# Editing an antibody Fv against an ArsR/SmtB family regulator

Our target was a metalloregulator ArsR/SmtB family transcription factor from the Bacillus cereus group.

Target sequence: MTTTKTISIETYEEKAEMLKLMGHPVRLKMLQGLINGPKNVSTIQSELDLPQSTISQHLGKLKSAKIVSSDRKGLEIFYQVRSADVKSLVDVLL

Starting Fv, numbered sequentially along the heavy (H:) and light (L:) chains: VH: EVQLVQSGAEVKKPGESLKISCKGSGYSFTKHKVSWVRQMPGKGLEWMGFIRPSNSNINYAPSFQGQVTISADKSISTAYLQWSSLKASDTAMYYCARGGLNSLLGGLDSWGQGTLVTVSS VL: DIQMTQSPSSLSASVGDRVTITCRASQSIDSFLAWYQQKPGKAPKLLIYAADNLQSGVPSRFSGSGSGTDFTLTISSLQPEDFATYYCQQLWQYPWTFGQGTKVEIK

Backbone model:
């Protein structure tokens, strides 16, 4: 594997922030579930067995960091992982 | 050097149970996901699911959820596919396949020879 | 589920021809696509991973290209041993769906 020494400091900062936000047991489990496909909050809550307010706070952190995105499908909002880096990390780790 | 060796062909009647095996060698078995892939006679490939043996993480394709059981015994480097009650529609070739260390990027890089399962009255 | 649609379903070509098989995903899969070759009575064999990377031991006449939703497998000069069915598979999102296959026959 060849690495380049021209990677910008901004890139290192972005990847470090992504790793920090992933570095929580609830968020890791949440991301693993979202790799399977888009899910609404009630499905995520059912899988994690945590209060909806807790689920929404973690989703908010992931969304603000652009690790996940949300789409409206009918009357519901679904979340999905959009970062290829995150999918790859979850695949390697879990 | 990497090898996946599957158990032999099976002829069964509807309602019988069956457990087929896939033994890995020549690599670190627990570091790679093992997928099962069905191919019905004259048809294409269908991904059924995987197991990661190191932590027993299992993911089933929706159409196979509740229809089969995927498992592994890491002490003997073997993955299993199991039916509690076979149907005639389960007649197919079943492959096991190893994912690369990053299976999203590396795909299914080594395949077993297949196990033909025939279910008829 | 992400649907993978291959074109054509079958084709006949002569030795030496350039053969192109396409695979279209129902949504973006980035570059998380693999191509497989399956000869009659045999297990599938990985040809291309991550859309455009040639697997070790695969002849250089095989190449892959594309990203997003549209992908192509190319055989630059078809050989008699390339008679087979070819499948794409997306690995972006579970379930890891395959295309329906493209059968290549040698004239």
């Amino acid at each position: 594997m060849t690495t380049t020494k021209t990677i910008s400091i901004e890139t290192y900062e972005e990847k470090a922030e992504m790793l920090k936000l992933m570095g929580h047991p609830v968020r890791l489990k949440m991301l693993q579930g979202l790799i399977n496909g888009p899910k609404n909050v009630s499905t995520i809550q059912s899988e994690l067995d945590l209060p909806q307010s807790t689920i929404s706070q973690h989703l908010g952190k992931l969304k603000s960091a652009k690790i996940v995105s949300s789409d409206r499908k009918g009357l519901e909002i679904f979340y999905q992982v959009r970062s290829a880096d995150v999918k790859s990390l979850v695949d390697v780790l879990l | 050097e990497v090898q996946l060796v599957q158990s032999g062909a099976e002829v069964k009647k509807p309602g019988e149970s069956l457990k087929i095996s896939c033994k890995g060698s020549g690599y670190s078995f627990t570091k790679h996901k093992v997928s099962w892939v069905r191919q019905m006679p004259g048809k294409g490939l269908e991904w059924m699911g995987f197991i990661r043996p190191s932590n027993s993480n299992i993911n089933y394709a929706p159409s196979f959820q509740g229809q089969v059981t995927i498992s592994a015994d890491k002490s003997i480097s073997t993955a299993y596919l199991q039916w509690s009650s076979l149907k005639a529609s389960d007649t197919a070739m079943y492959y096991c396949a190893r994912g690369g260390l990053n299976s999203l990027l590396g795909g299914l890089d080594s395949w077993g020879q297949g196990t033909l399962v025939t279910v008829s009255s | 589920d992400i649907q993978m649609t291959q074109s054509p379903s079958s084709l006949s070509a002569s030795v030496g021809d350039r053969v192109t098989i396409t695979c279209r995903a129902s949504q973006s899969i980035d570059s998380f696509l693999a191509w497989y070759q399956q000869k009659p009575g045999k297990a599938p064999k990985l040809l291309i991973y991550a859309a455009d990377n040639l697997q070790s031991g695969v002849p250089s006449r095989f190449s892959g290209s594309g990203s997003g939703t549209d992908f192509t497998l190319t055989i630059s000069s078809l050989q008699p041993e390339d008679f087979a069915t070819y499948y794409c598979q997306q690995l972006w999102q579970y379930p890891w769906t395959f295309g329906q296959g493209t059968k290549v026959e040698i004239k």

Every structure and verdict here came from computation, and no affinity was measured.

## The heavy-chain loops and CDR-L3

We began with H:N57T/H:L101F. H:Asn57, in CDR-H2, grazed target Gln32 and Leu94, while H:Leu101, in CDR-H3, grazed target Asp91 and Val92. Predicted binding was reduced, so the starting design remained our reference, the best design so far. The variant could not be placed reliably, and such faint original contacts did not explain why.

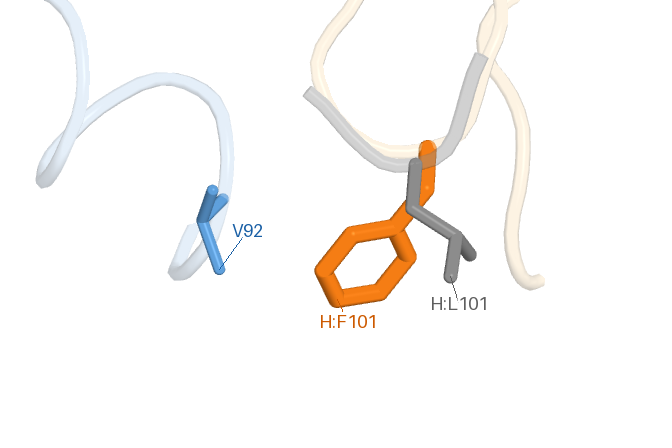
H:L101F is shown beside target Val92, with the old side chain in gray, the new one in orange and the target in blue. Only one of the repeated predictions is pictured each time, with dashes for its possible hydrogen bonds; only those that persist from model to model count as bonds in the text.

The next step, H:N57D, changed only the residue skimming target Gln32 and Leu94. This was predicted to be damaging, and no dependable pose emerged. With aspartate so close to asparagine in size, the negative charge or the missing amide donor may have been responsible.

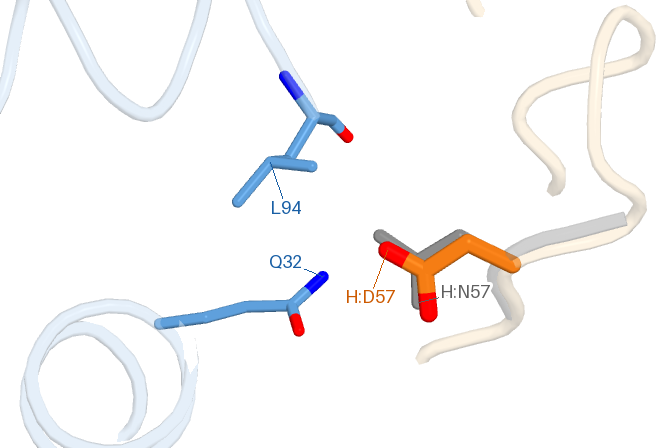
H:N57D, laid onto the earlier design's pose, is shown with target Gln32 and Leu94.

H:L104Y replaced a CDR-H3 leucine that rested against target Lys87 and Asp91 and hydrogen-bonded to the latter through its backbone. Predicted affinity was lower. The binding geometry became uncertain, perhaps because a rigid ring fitted poorly against the target helix.

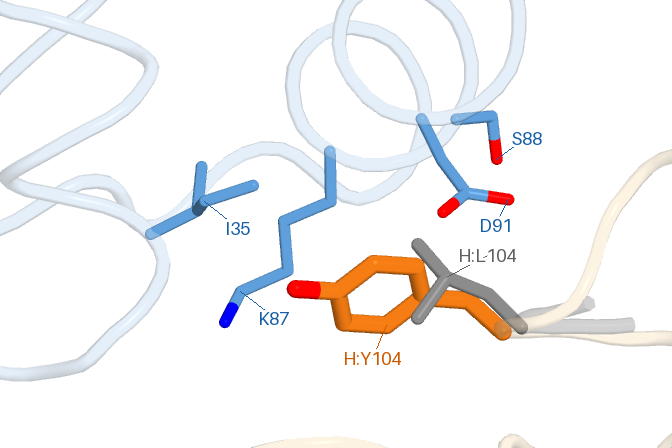
H:L104Y is shown among target Ile35, Lys87, Ser88 and Asp91.

H:L104M/L:Q93N changed that same leucine along with a CDR-L3 glutamine lying against target Gly37. Predicted binding was improved, and this became the reference. H:Met104 kept the leucine's contacts, while L:Asn93 met target Asn36 and hydrogen-bonded to target Lys87, although H:Ser103 lost a hydrogen bond to target Asp91. Methionine's flexibility, the shorter amide's new bond, or both could have helped.

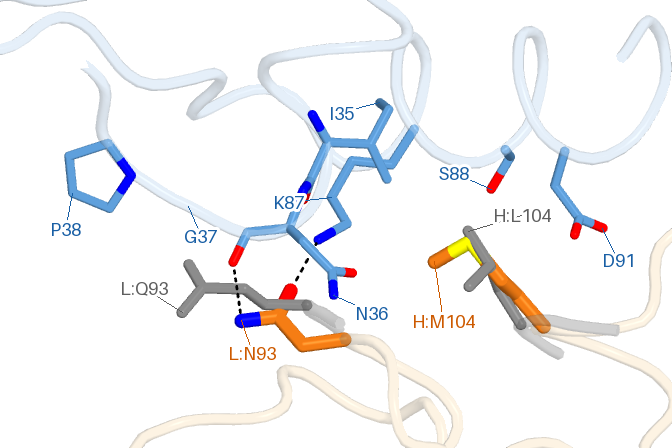
H:L104M/L:Q93N is shown with target Ile35, Asn36, Gly37, Pro38, Lys87, Ser88 and Asp91.

H:M104R/L:N93Y then replaced both newcomers, each a neighbor of target Lys87. The result was far inferior by the score and had no trustworthy pose. Arginine may have been repelled by that lysine, and tyrosine may have been too large for the asparagine's place.

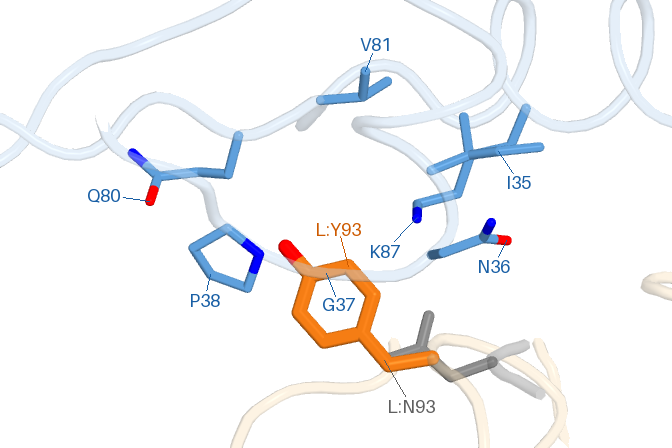
L:N93Y is shown with target Ile35, Asn36, Gly37, Pro38, Gln80, Val81 and Lys87.

Next door, L:Y94N removed a tyrosine that leaned on target Asn36 and hydrogen-bonded to it through its own backbone. The edit was predicted to be advantageous and joined the reference. L:Asn94 stayed against that residue, now bonded backbone to backbone. Elsewhere, H:Ser103 regained its bond to target Asp91, and L:Phe32 reached target Lys87. The smaller polar residue plausibly let both chains settle more closely.

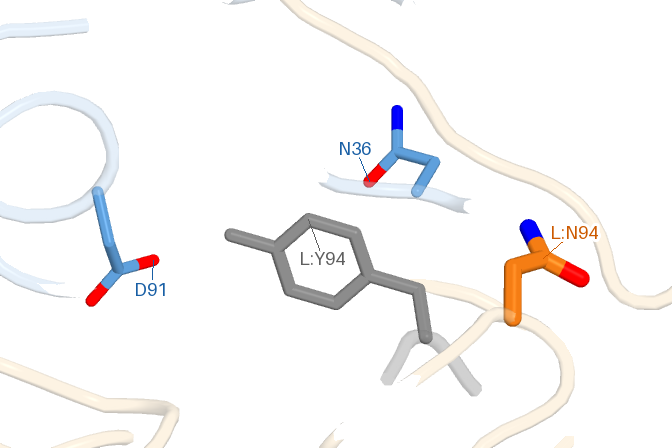
L:Y94N is shown with target Asn36 and Asp91.

## Around target Val92 and Asn36

Back in CDR-H3, H:N102L replaced an asparagine touching target Ser88 and Val92. Predicted affinity was lower than for the reference. Leucine kept only the valine contact, suggesting that a polar amide better suited a spot beside the serine's hydroxyl.

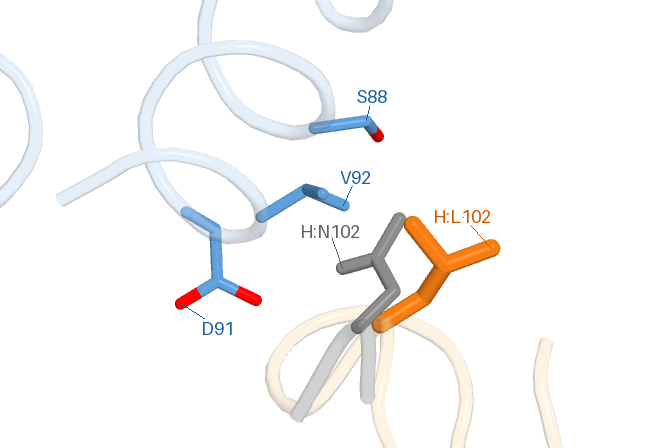
H:N102L is shown with target Ser88, Asp91 and Val92.

H:N102I/L:N94D changed that asparagine again, together with the one bonded to target Asn36. Predicted binding was greatly reduced. Both new residues preserved the local contacts, but H:Ser103 lost a hydrogen bond to target Asp91. A branched side chain may have disturbed CDR-H3, or the new carboxylate may have been unwelcome near that acidic target residue; this step could not separate the two.

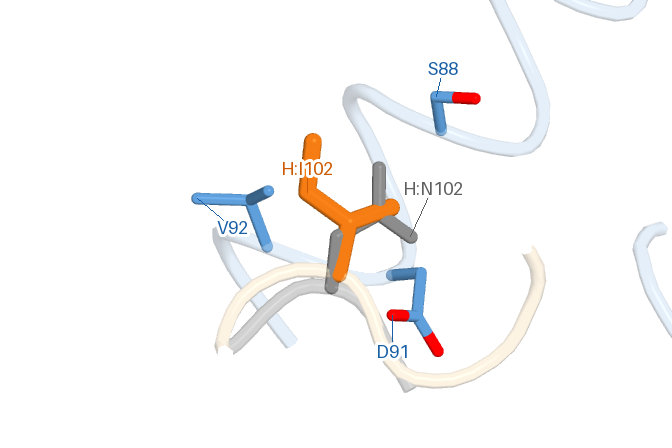
H:N102I is shown beside target Ser88, Asp91 and Val92.

In CDR-H2, H:N59K lengthened a residue that only brushed target Asn36. The variant was inferior by the score. Lysine made fuller contact with that asparagine, but the cost of bringing a positive charge there may have outweighed the gain.

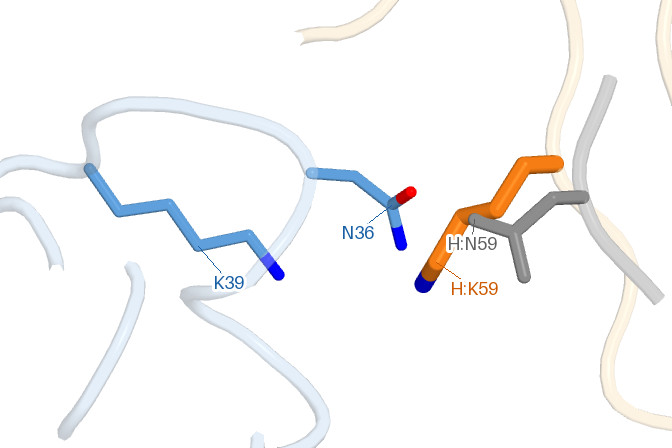
H:N59K is shown with target Asn36 and Lys39.

H:L101V/L:F32P altered the leucine loosely adjoining target Asp91 and Val92, plus a CDR-L1 phenylalanine lying over target Ala84 and Lys87. The pair was predicted to be severely damaging, and the complex could not be modelled with confidence. Proline would remove an aromatic surface and constrain the loop, though valine could also have contributed.

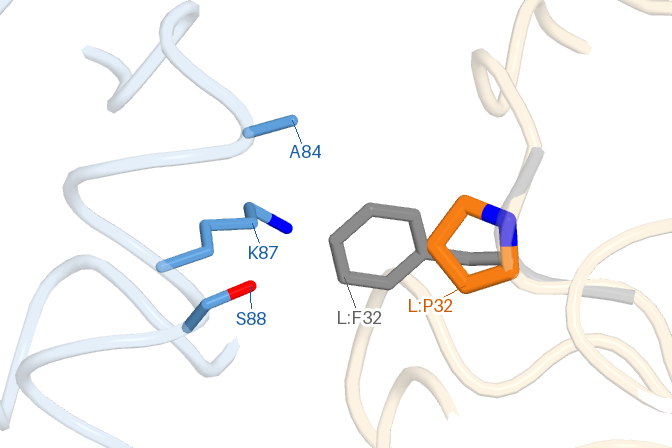
L:F32P is shown with target Ala84, Lys87 and Ser88.

L:N94L exchanged the asparagine held against target Asn36 for a hydrophobic residue of similar size. Predicted binding was reduced. Both the packing and the backbone hydrogen bond survived, so the contacts offered no explanation, though a preference for a neutral polar side chain would fit.

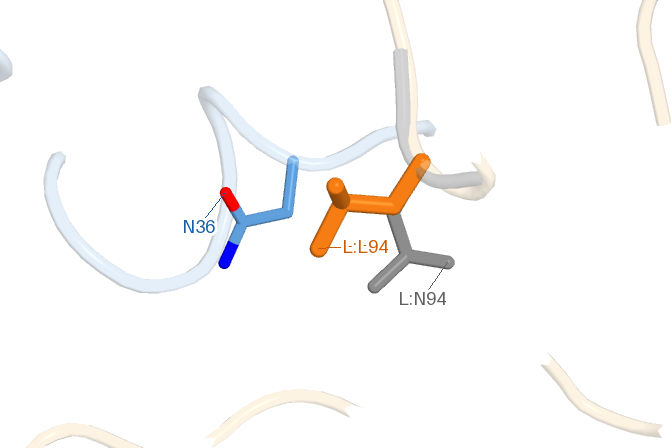
L:N94L is shown beside target Asn36.

H:L101Y/L:N94Y put tyrosines at the marginal position near target Asp91 and Val92 and at the position bonded to target Asn36. Predicted affinity was lower, and the reference stood. H:Tyr101 lay against target Val92, while L:Tyr94 touched target Ile35 and Asn36 without the backbone bond. The contacts that H:Ser103 and L:Phe32 had gained with L:Y94N disappeared, suggesting that the reversal accounted for at least part of the loss.

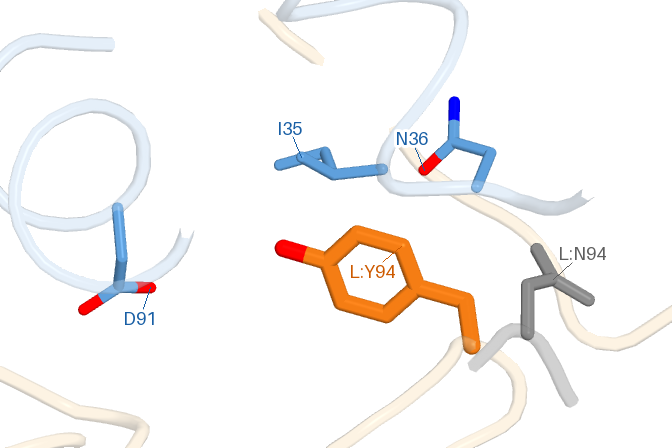
L:N94Y is shown with target Ile35, Asn36 and Asp91.

## The target's C-terminal helix and tail

H:R52K/H:N59L brought us back to CDR-H2. H:Arg52 had hydrogen-bonded to the backbone of target Asp91, Val92 and Leu94 and rested on that leucine, while H:Asn59 hardly reached target Asn36. The pair was superior by the score and became the reference.

H:Lys52 kept the bond to target Val92 and the contact with target Leu94, H:Leu59 settled against target Asn36, and H:Lys33 gained a bond to the backbone of target Asp91. Leucine may have supplied contact without the charge tried there earlier, or the slimmer lysine may have made room for H:Lys33. Neither edit was tested alone.

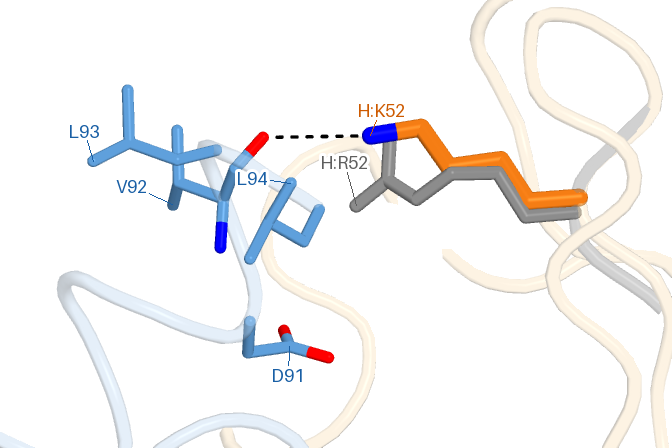
H:R52K is shown with target Asp91, Val92, Leu93 and Leu94.

L:F32Q/L:N94S replaced the ring over target Ala84 and Lys87 and the amide beside target Asn36. Predicted affinity was much lower. Glutamine scarcely reached the alanine, and serine kept the backbone bond but lost the packing. H:Asn102 gained a hydrogen bond to target Ser88, yet bonds from H:Asn57 to target Leu94 and from H:Met104 to target Asp91 vanished. Thinner light-chain packing may have unsettled the heavy chain too.

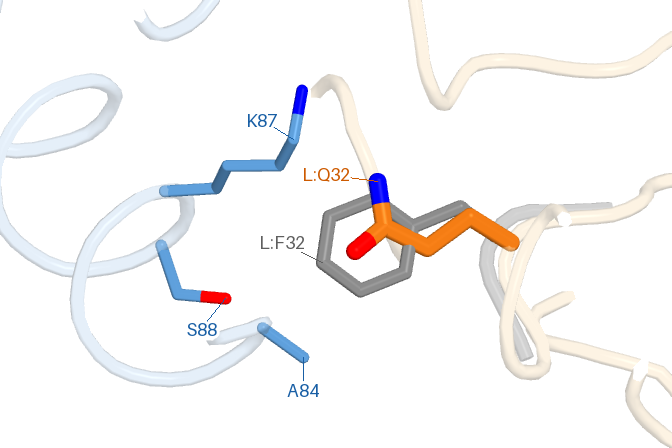
L:F32Q is shown beside target Ala84, Lys87 and Ser88.

H:N55M/H:N102R changed a CDR-H2 asparagine just within reach of target Leu94 and the CDR-H3 asparagine against target Val92. Predicted binding was essentially unchanged, so the reference was kept. Methionine made closer contact with the leucine and arginine stayed on the valine, while H:Lys33 lost its bond to the backbone of target Asp91. Gains and losses may have cancelled.

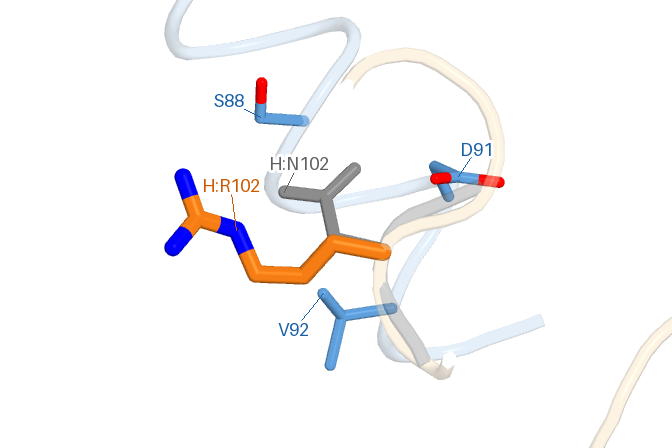
H:N102R is shown with target Ser88, Asp91 and Val92.

L:F32Y/L:W92Y exchanged two aromatics. Both had covered target Ala84 and Lys87, and L:Trp92, in CDR-L3, also touched target Arg82 and bonded to the lysine through its backbone. This was predicted to be strongly damaging. The tyrosines retained only the contacts with target Lys87, to which L:Asn93 lost its hydrogen bond, although H:Asn102 gained one to target Ser88. Ring size or polarity apparently mattered at one or both positions.

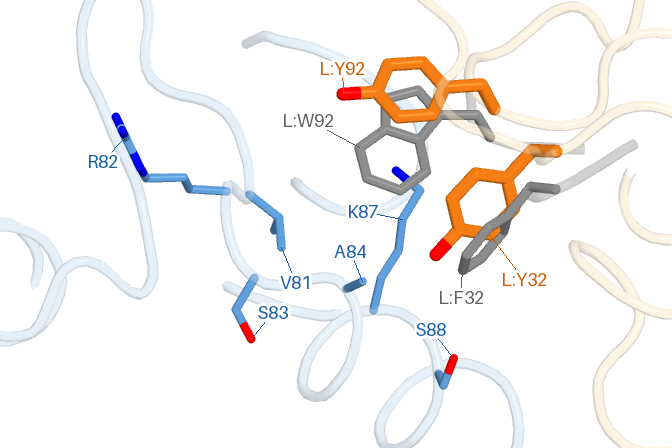
L:F32Y/L:W92Y is shown with target Val81, Arg82, Ser83, Ala84, Lys87 and Ser88.

## The whole interface

The best design carried H:R52K/H:N59L/H:L104M/L:Q93N/L:Y94N. It was far superior to the start by the score, with a confidently predicted interface.

Final sequence: VH: EVQLVQSGAEVKKPGESLKISCKGSGYSFTKHKVSWVRQMPGKGLEWMGFIKPSNSNILYAPSFQGQVTISADKSISTAYLQWSSLKASDTAMYYCARGGLNSMLGGLDSWGQGTLVTVSS VL: DIQMTQSPSSLSASVGDRVTITCRASQSIDSFLAWYQQKPGKAPKLLIYAADNLQSGVPSRFSGSGSGTDFTLTISSLQPEDFATYYCQQLWNNPWTFGQGTKVEIK

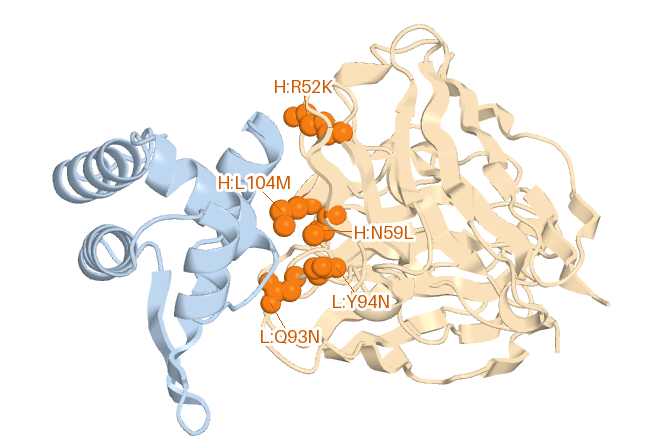
The whole final complex is shown with the target in pale blue, the binder in pale orange and the side chains that differ from the start as orange spheres.

So what did this target want? The predictions favored surrounding target Asp91 with a salt bridge from H:Lys33 and hydrogen bonds from H:Ser103 and the backbone of H:Met104, where a nonaromatic hydrophobic side chain fitted. Over target Ala84 and Lys87, they favored the rings of L:Phe32 and L:Trp92, with the short amide of L:Asn93 bonding to the lysine. At target Asn36, the clearest preference was for the small neutral amide of L:Asn94, with uncharged H:Leu59 alongside. H:Lys52 and H:Asn57 supplied hydrogen-bond donors to the target's C-terminal backbone, and polar H:Asn102 suited the spot beside target Val92.

Single edits argued against aspartate at H:57, lysine at H:59, leucine at H:102, tyrosine at H:104, and leucine or tyrosine at L:94. Paired edits warned, less specifically, against disturbing L:Phe32 and L:Trp92. Overall, the predictions favored side chains that fitted their own spot while preserving the contacts of neighboring loops.